Designing an antibody against a Mesorhizobium substrate-binding protein

A glutamate sits on a helix at this binding site, a negative charge among greasy neighbours. It belongs to our target, an ABC transporter substrate-binding protein (possibly one domain of it) from an unclassified Mesorhizobium. The binder is an antibody Fv.

Target: MRLVQETAAAIAQIRAQFSGRADQPLAVVSMFDDRHVRVYGKGSLFQDVLDRLSLTNAWTAPTDSWGFSMLGIEELVAIGEARVISLDPIPPHVKIRIDQSSLWANLPCVKAGNVRTIPPVWPFGGLAAATRFATFLARA

Starting design: VH: QVKLVQSGAEVKKPGASVKVSCKASGYTFEKVFYAWVRQAPGQGLEWIGEIFYLYGFTNYAQKFQGRATMTADTSTSTVYMELSSLRSEDTAVYYCARKEVGQYSSEVWGQGTTVTVSS VL: DIQMTQSPSSLSASVGDRVTITCQASQDVSMFVNWYQQKPGKAPKLLIYYASRLTSGVPSRFSGSGSGTDYTFTISSLQPEDIATYYCQQKYSLPKTFGGGTKVEIK

Modelled complex:
């Protein structure tokens, strides 16, 4: 199919941008509220893209049938100082509370300055969302 | 299959400290939280705090902040909870409970350690 | 801290009766509620997590429901082996507080 070929070609070009870089694991997250976060792993679109880019997902624990785990934010300690890719949007009231949270601020990945936010990518958006995520990840 | 074995009963005087151990056997997965929960005689359950085994990251209930200290020794698969400046109201059974990060469907509990504080 | 107000503190019922225990949280805990069974001299045992999900091996007569601040634990047909104290716990935020417990007895 033309869309599959275009997606594969786009990811192949983006993959070259990661060639030779240190294989630092990263986690893909979206904030649920100021206490909880979705972490995407096996069975998610994001895992599929990371695999195609030869990048390591820092979240290796089991996920639900939707490809994520719902965690208390303190449980992110499990990824240590790994990179964190946070998906927009973050509701304004959640962002205010996260910005004030000492629990969040004391996480190793946050203290290390390893959290980056990227524009929205719908987790179930198929091949177009896959290319979109790969593009944003390369710029992050 | 994980099993938690706690240290034996302790009798302490007011003002002393106690250190309770919780040893895991049969499984070595390290991305786990250990919670400590106590139960005074005839009373309910009280959450003290938790430690992330691999990195020693701790969270304490405010009531125990400054008196409770949790540590982990990864070389022996053991976590510890030390409670200082003991009072008679610290008399309780102390439990450890182990949970793998991201796993909400199961918990493993130790058998409990009785701590008695009397003058 | 989130307070978990559990009621009743004790109850007595006959074998076969439906038993209902409630917990009210002082704020929305978004279904992050566990229910435990504790028999005398034993550690607590997790029965229900995420308000309504049974752990492996738990008989189907046990159930949980609720949302927001209001949560309910039900034994549809009380059995002699269900004599225990039952506790709710919120796991929404730290500290992960318990309810006061409900002692269930057979009359």
């Amino acid at each position: 199919m033309r869309l599959v070929q275009e997606t594969a070609a786009a990811i192949a070009q983006i993959r070259a941008q990661f060639s030779g870089r240190a294989d630092q694991p990263l986690a893909v997250v979206s904030m649920f509220d100021d206490r909880h976060v979705r972490v995407y792993g096996k069975g998610s679109l994001f895992q599929d893209v990371l695999d195609r880019l030869s990048l390591t997902n820092a979240w290796t624990a089991p996920t639900d049938s939707w490809g994520f785990s719902m965690l208390g934010i303190e449980e992110l300690v499990a990824i240590g100082e790994a990179r964190v890719i946070s998906l927009d949007p973050i509701p304004p009231h959640v962002k205010i509370r996260i910005d004030q949270s000492s629990l969040w601020a004391n996480l190793p990945c946050v203290k290390a300055g390893n959290v980056r936010t990227i524009p929205p990518v719908w987790p179930f958006g198929g091949l177009a969302a896959a290319t979109r995520f790969a593009t944003f990840l390369a710029r992050a | 299959q994980v099993k938690l074995v706690q240290s034996g009963a302790e009798v302490k005087k007011p003002g002393a400290s106690v250190k309770v151990s919780c040893k895991a056997s049969g499984y070595t997965f390290e991305k786990v939280f250990y919670a400590w929960v106590r139960q005074a005689p005839g009373q309910g359950l009280e959450w003290i705090g938790e430690i992330f085994y691999l990195y020693g990251f701790t969270n304490y209930a405010q009531k125990f902040q400054g008196r409770a200290t949790m540590t982990a020794d990864t070389s022996t698969s053991t976590v510890y909870m030390e409670l200082s400046s003991l009072r008679s109201e610290d008399t309780a059974v102390y439990y450890c409970a182990r949970k793998e990060v991201g796993q909400y469907s199961s918990e493993v509990w130790g058998q409990g350690t009785t701590v008695t504080v009397s003058s | 801290d989130i307070q978990m107000t559990q009621s009743p503190s004790s109850l007595s019922a006959s074998v076969g009766d439906r038993v209902t225990i409630t917990c009210q949280a002082s704020q929305d805990v978004s279904m992050f509620v566990n229910w435990y069974q504790q028999k005398p001299g034993k550690a607590p045992k997790l029965l229900i997590y995420y308000a309504s999900r049974l752990t492996s091996g738990v008989p189907s007569r046990f159930s949980g429901s609720g949302s927001g601040t209001d949560y309910t634990f039900t034994i549809s047909s009380l059995q002699p082996e269900d004599i225990a104290t039952y506790y709710c716990q919120q796991k929404y935020s730290l500290p992960k507080t318990f309810g006061g417990g409900t002692k269930v007895e057979i009359k």

That glutamate is Glu74. Target residues have no prefix, while H: and L: mark the antibody's heavy and light chains, each numbered sequentially. Each mutant is compared with the parent sequence, the best design so far. Every structure, gain, loss and tie here is a computational estimate rather than a measurement.

Mutant 1. In CDR-H3, tyrosine goes in place of H:Val101, which rests on Trp59 and Ala78. In CDR-L3, glutamine goes in place of L:Tyr92, which hydrogen-bonds to Asp33 and the His36 backbone and lies against Arg35 and His36. What does this do to binding? Prediction: it weakens sharply. No reliable pose emerges. Tyrosine may crowd the valine's space, or glutamine may lack the broad face of a ring.

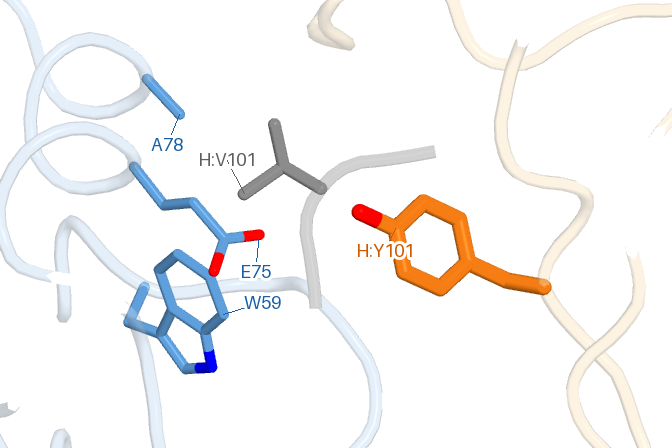
Tyrosine in place of H:Val101, overlaid on the parent pose near Trp59, Glu75 and Ala78, with the old side chain gray, the new orange and the target blue. These views use one predicted model apiece and draw its polar contacts as dashes; some don't hold up in repeat predictions, and the text doesn't count them.

Mutant 2. Valine goes in place of H:Phe52, which covers Val77 and Ala78 from CDR-H2, and asparagine in place of L:Tyr92. Is this a better binder than the parent? Prediction: no, a far poorer one. Its position on the target is uncertain. Both changes shrink an aromatic residue, probably leaving surface uncovered.

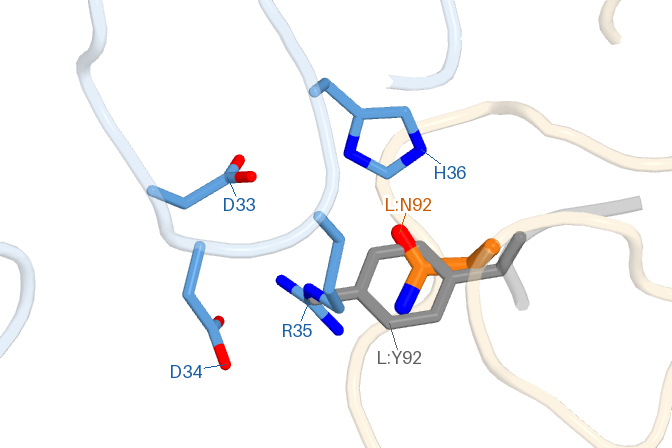
Asparagine in place of L:Tyr92, near Asp33, Arg35 and His36.

Mutant 3. Leucine goes in place of H:Phe33, the CDR-H1 ring spanning Glu74, Glu75 and Val77, and phenylalanine in place of L:Tyr92. True or false: mutant and parent bind about equally? Prediction: false, the mutant is much weaker. No trustworthy complex forms. Losing either the flat ring over the helix or the tyrosine's hydroxyl could be responsible.

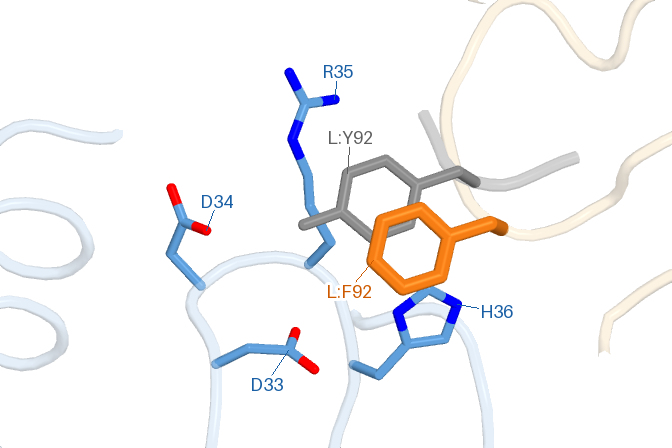
Phenylalanine in place of L:Tyr92, near Asp33, Arg35 and His36.

Mutant 4. Arginine goes in place of H:Asn59, which grazes Glu74 and Leu103. CDR-H3 takes isoleucine in place of both H:Val101 and H:Gly102, whose backbone hydrogen-bonds to Glu75, and valine in place of H:Gln103, which brushes Pro62. How does binding respond? Prediction: it falls steeply. The pose is unresolved. A run of branched side chains may not fit a loop that lies so close to the helix.

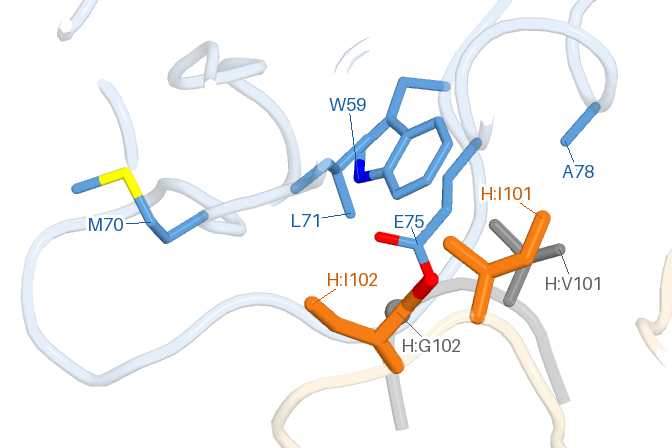
Isoleucine in place of H:Val101 and H:Gly102, near Trp59, Leu71, Glu75 and Ala78.

Mutant 5. Leucine goes in place of H:Phe33, over the Glu74 helix, and proline in place of H:Asn59, at the edge of the contact. Does this beat the parent? Prediction: no, it binds far worse. There is no dependable pose. The missing ring is a suspect again, though proline could also distort the backbone.

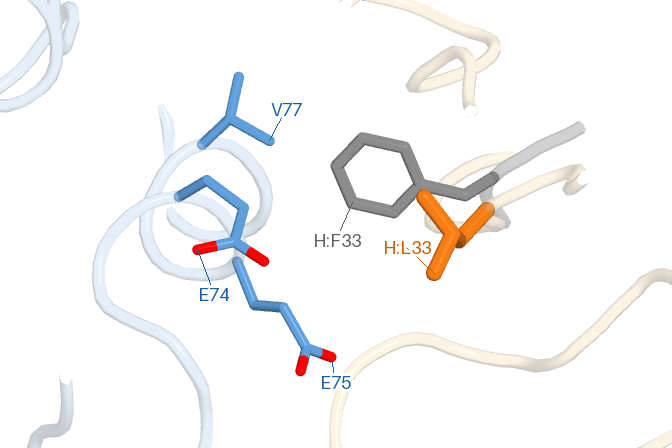
Leucine in place of H:Phe33, near Glu74, Glu75 and Val77.

Mutant 6. Histidine goes in place of H:Tyr55, which lies on Gly80, and serine in place of H:Val101, beside Trp59 and Ala78. True or false: binding is about unchanged? Prediction: false, it is far weaker. The antibody finds no convincing placement. Both replacements are smaller and more polar, which probably suits these nonpolar contacts poorly.

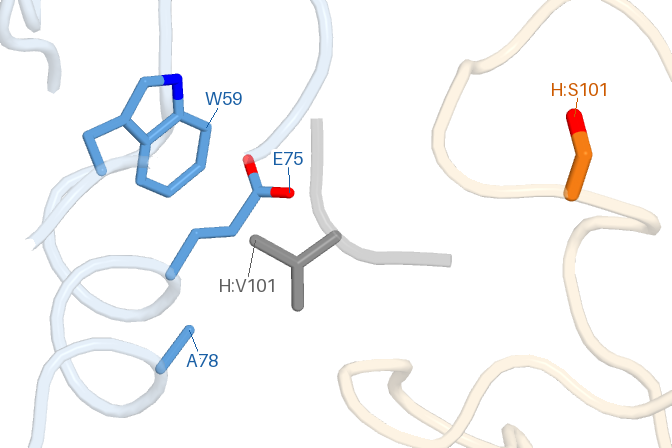
Serine in place of H:Val101, overlaid on the parent pose near Trp59, Glu75 and Ala78.

Mutant 7. Leucine in place of H:Phe33 comes with threonine in place of L:Ser93, which touches Arg35. What happens to binding? Prediction: it drops heavily. The pose is again uncertain. This leucine has now fared badly with three different partners, suggesting that the ring matters, although the change is never tested alone.

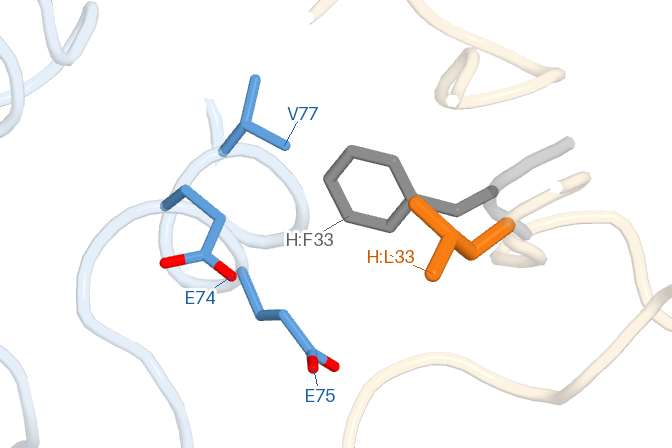
Leucine in place of H:Phe33, beside Glu74, Glu75 and Val77.

Mutant 8. Phenylalanine goes in place of both H:Tyr55, on Gly80, and L:Tyr92, beside Asp33, Arg35 and His36. Proline goes in place of L:Phe32, which covers His36 and Met70 from CDR-L1, and tryptophan in place of L:Leu94, which touches Glu74 and Leu103. Is this the better binder? Prediction: no, it is much poorer. The antibody shifts. L:Trp94 keeps the leucine's partners, but L:Pro32 and L:Phe92 touch only Arg35, and H:Phe33 leaves Glu74. Uncovering His36 and Met70 plausibly contributes.

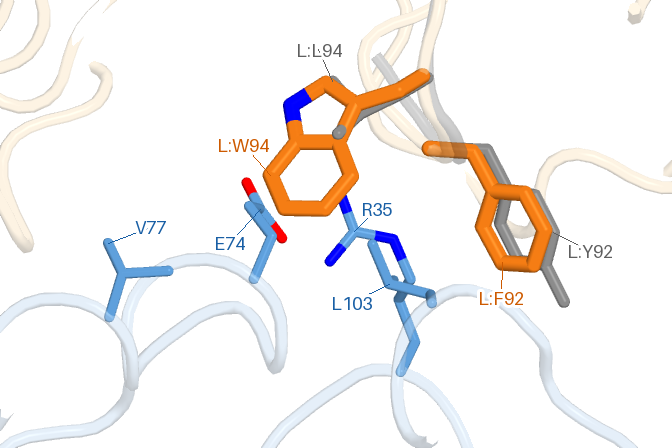
Phenylalanine in place of L:Tyr92 and tryptophan in place of L:Leu94, with the parent overlaid on the new pose, near Arg35, Glu74 and Leu103.

Mutant 9. Leucine goes in place of L:Val33 and threonine in place of L:Ala51, neither a steady target contact. Methionine goes in place of L:Leu94, on Glu74 and Leu103, and tryptophan in place of L:Lys96, which forms a salt bridge with Glu74. True or false: the two designs bind about equally? Prediction: false, the mutant binds better. L:Met94 and L:Trp96 both press against Glu74, while L:Leu33 and L:Thr51 stay off the target. H:Gln103 settles on Pro62, and H:Tyr104 loses its hydrogen bonds to Glu75 and the Met70 backbone. Close packing may serve Glu74 better than charge pairing, but no single change can take the credit. All four carry forward into the new parent.

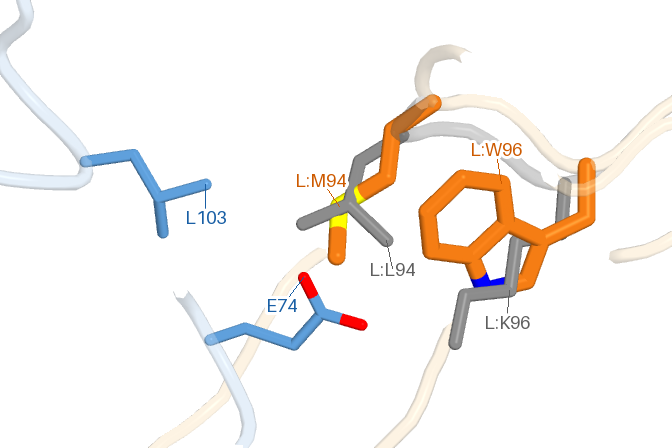
Methionine in place of L:Leu94 and tryptophan in place of L:Lys96, near Glu74 and Leu103.

Mutant 10. In CDR-H2, proline goes in place of H:Tyr53 and isoleucine in place of H:Thr58. Neither old residue steadily touches the target. What does this do to binding? Prediction: it strengthens it. The new residues also stay clear, but H:Tyr55 gains Val77 and Pro108, and H:Phe57 reaches Glu74. Hydrogen bonds from H:Lys31 to the Ala78 backbone and from H:Gly102 to Glu75 disappear. The pair may shape the loop so that its rings sit better. Both changes join the parent sequence.

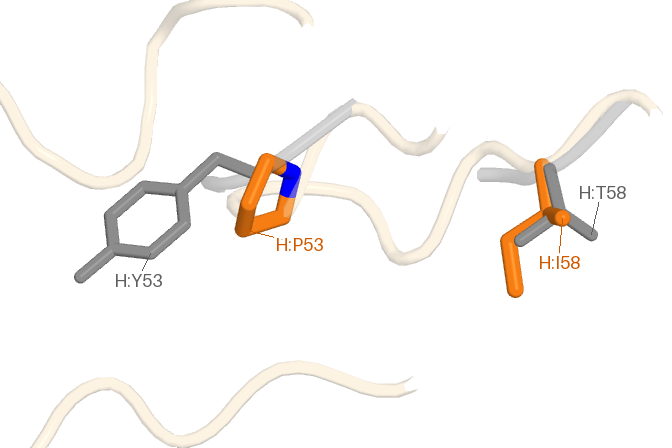
Proline in place of H:Tyr53 and isoleucine in place of H:Thr58, with the previous parent overlaid on the new pose.

Mutant 11. Tyrosine goes in place of H:Phe33, on Glu74, Glu75 and Val77, and leucine in place of H:Phe57, which now touches Glu74, Val77, Leu103, Asn106 and Leu107. Is this an improvement? Prediction: no, it binds less well. H:Tyr33 hydrogen-bonds to the Glu74 backbone but loses Glu75, and H:Leu57 keeps only Val77. The new bond apparently cannot repay the lost packing.

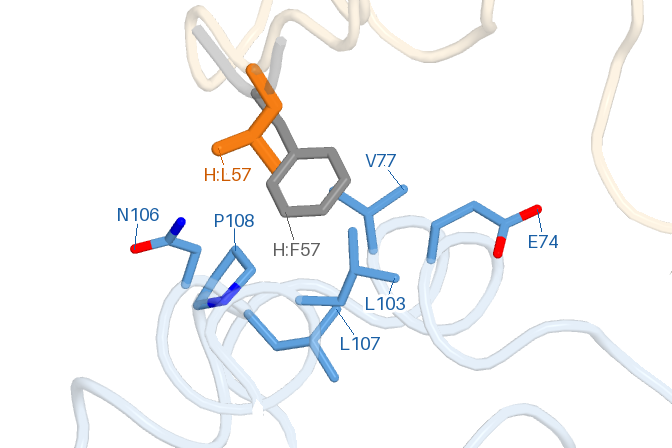
Leucine in place of H:Phe57, near Glu74, Val77, Leu103, Asn106 and Leu107.

Mutant 12. Arginine goes in place of H:Phe57, on the Val77 and Leu103 patch, and asparagine in place of H:Val101, on Trp59, Glu75 and Ala78. Phenylalanine goes in place of H:Tyr104, which now only skims Met70 and Glu75, and aspartate in place of L:Tyr92, on Arg35 and His36. True or false: binding holds steady? Prediction: false, it is far weaker. No credible pose results. Charged and polar groups probably make poor substitutes at these packing positions.

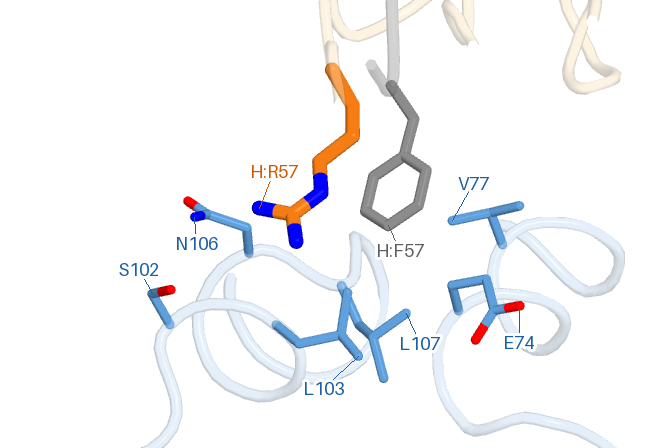
Arginine in place of H:Phe57, near Glu74, Val77, Leu103 and Leu107.

Mutant 13. Tyrosine goes in place of H:Phe57, histidine in place of H:Tyr104 and phenylalanine in place of L:Tyr92. Arginine goes in place of L:Phe32, which covers the target's Phe32, His36 and Met70. How does binding fare? Prediction: it weakens. H:Tyr57 keeps most of the old contacts and hydrogen-bonds to the Leu103 backbone, while H:His104 has no steady partner. L:Arg32 hydrogen-bonds to His36, but it and L:Phe92 touch nothing else, and L:Lys91 loses its backbone bond to His36. The reduced light-chain coverage may be the cost.

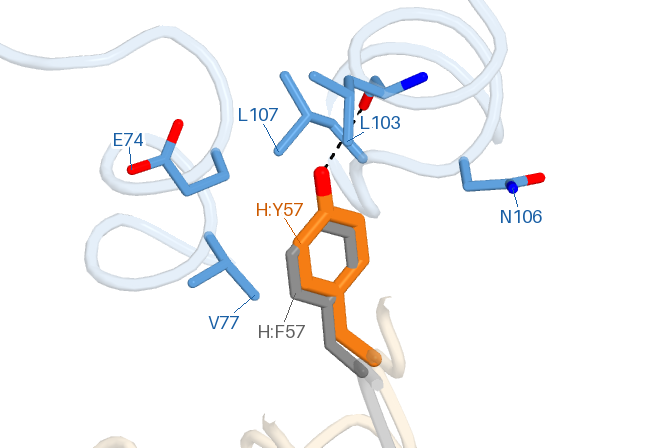
Tyrosine in place of H:Phe57, near Val77, Leu103, Asn106 and Leu107.

Mutant 14. Aspartate goes in place of L:Ser93, now hydrogen-bonded to Arg35, and leucine in place of L:Met94, on Glu74. Does this outdo the parent? Prediction: no, they are on par. L:Asp93 forms a salt bridge with Arg35, but L:Tyr92 slips off that arginine, and L:Leu94 touches Leu103 instead of Glu74. These look like even trades. The parent stays.

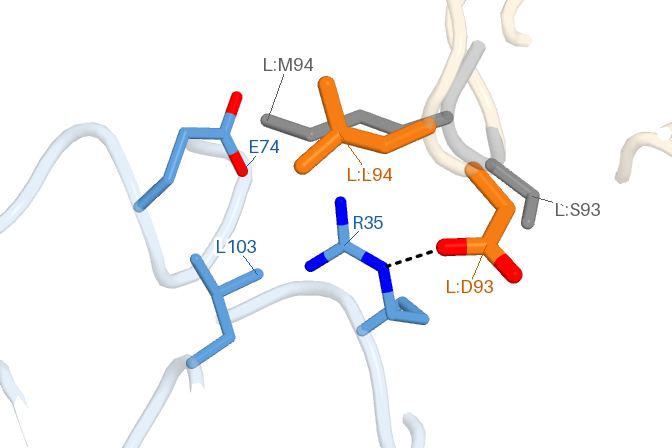
Aspartate in place of L:Ser93 and leucine in place of L:Met94, near Arg35, Glu74 and Leu103.

Mutant 15. Phenylalanine goes in place of H:Tyr55, on Val77, Gly80 and Pro108, and tyrosine in place of its neighbour H:Phe57. Glutamine goes in place of L:Lys91, whose backbone bonds to His36, and asparagine in place of L:Tyr92, on Arg35 and His36. True or false: mutant and parent are evenly matched? Prediction: false, the mutant binds worse. The pose moves. H:Phe55 takes over much of the old H:Phe57 patch, leaving H:Tyr57 only Leu103, and H:Phe33 loses Glu75 and Val77. L:Gln91 keeps the backbone bond, but L:Asn92 loses contact. The displaced rings probably fit the helix less well.

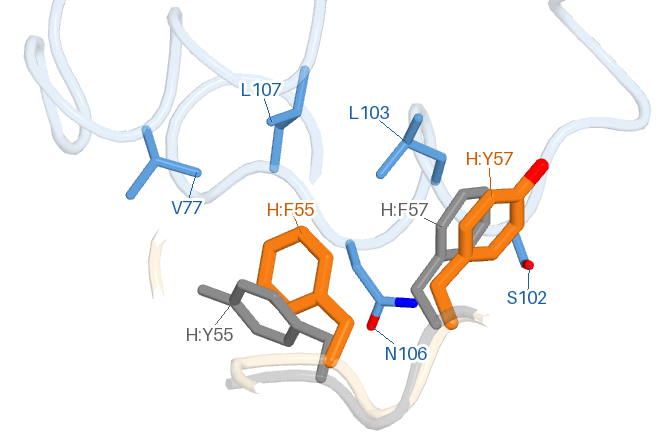
Phenylalanine in place of H:Tyr55 and tyrosine in place of H:Phe57, with the parent overlaid on the new pose, near Val77, Leu103 and Leu107.

The best design overall is mutant 10, which includes the changes from mutant 9. It is predicted to bind better than the start, with a confidently modelled interface.

Final design: VH: QVKLVQSGAEVKKPGASVKVSCKASGYTFEKVFYAWVRQAPGQGLEWIGEIFPLYGFINYAQKFQGRATMTADTSTSTVYMELSSLRSEDTAVYYCARKEVGQYSSEVWGQGTTVTVSS VL: DIQMTQSPSSLSASVGDRVTITCQASQDVSMFLNWYQQKPGKAPKLLIYYTSRLTSGVPSRFSGSGSGTDYTFTISSLQPEDIATYYCQQKYSMPWTFGGGTKVEIK

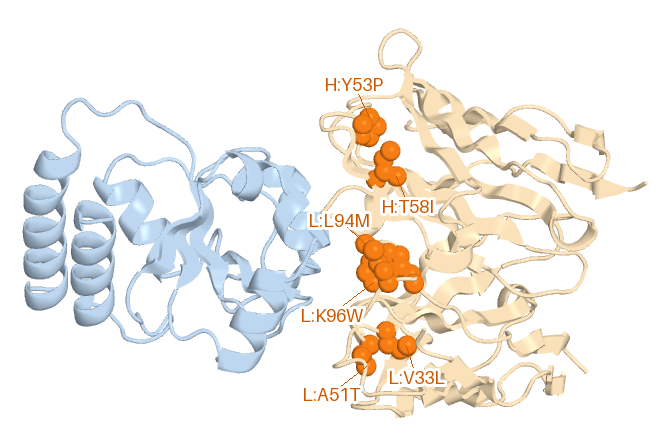
The final complex, with the target pale blue, the binder pale orange and side chains that differ from the start as orange spheres.

So what does this target want? The predictions favor broad packing over the helix bearing Glu74, Glu75, Val77 and Ala78. That means aromatic rings at H:Phe33, H:Phe52, H:Tyr55 and H:Phe57, the last also reaching Leu103 and Leu107, and a compact nonpolar H:Val101 beside Trp59. H:Pro53 and H:Ile58 seem to help together from outside the contact.

On the light chain, the predictions favor rings at L:Phe32 and L:Tyr92 around His36, and the set of changes that puts L:Trp96 against Glu74. There is some freedom at L:Ser93 and L:Met94, where aspartate and leucine together do about as well.

They disfavor shrinking the interface rings, putting charged or polar groups in their place, and crowding CDR-H3. Every mutant that replaces H:Phe33, H:Phe57, H:Val101 or L:Tyr92 is predicted to bind worse, though always alongside other changes. In these models, an extra hydrogen bond or salt bridge is no reason to give up a well-seated ring.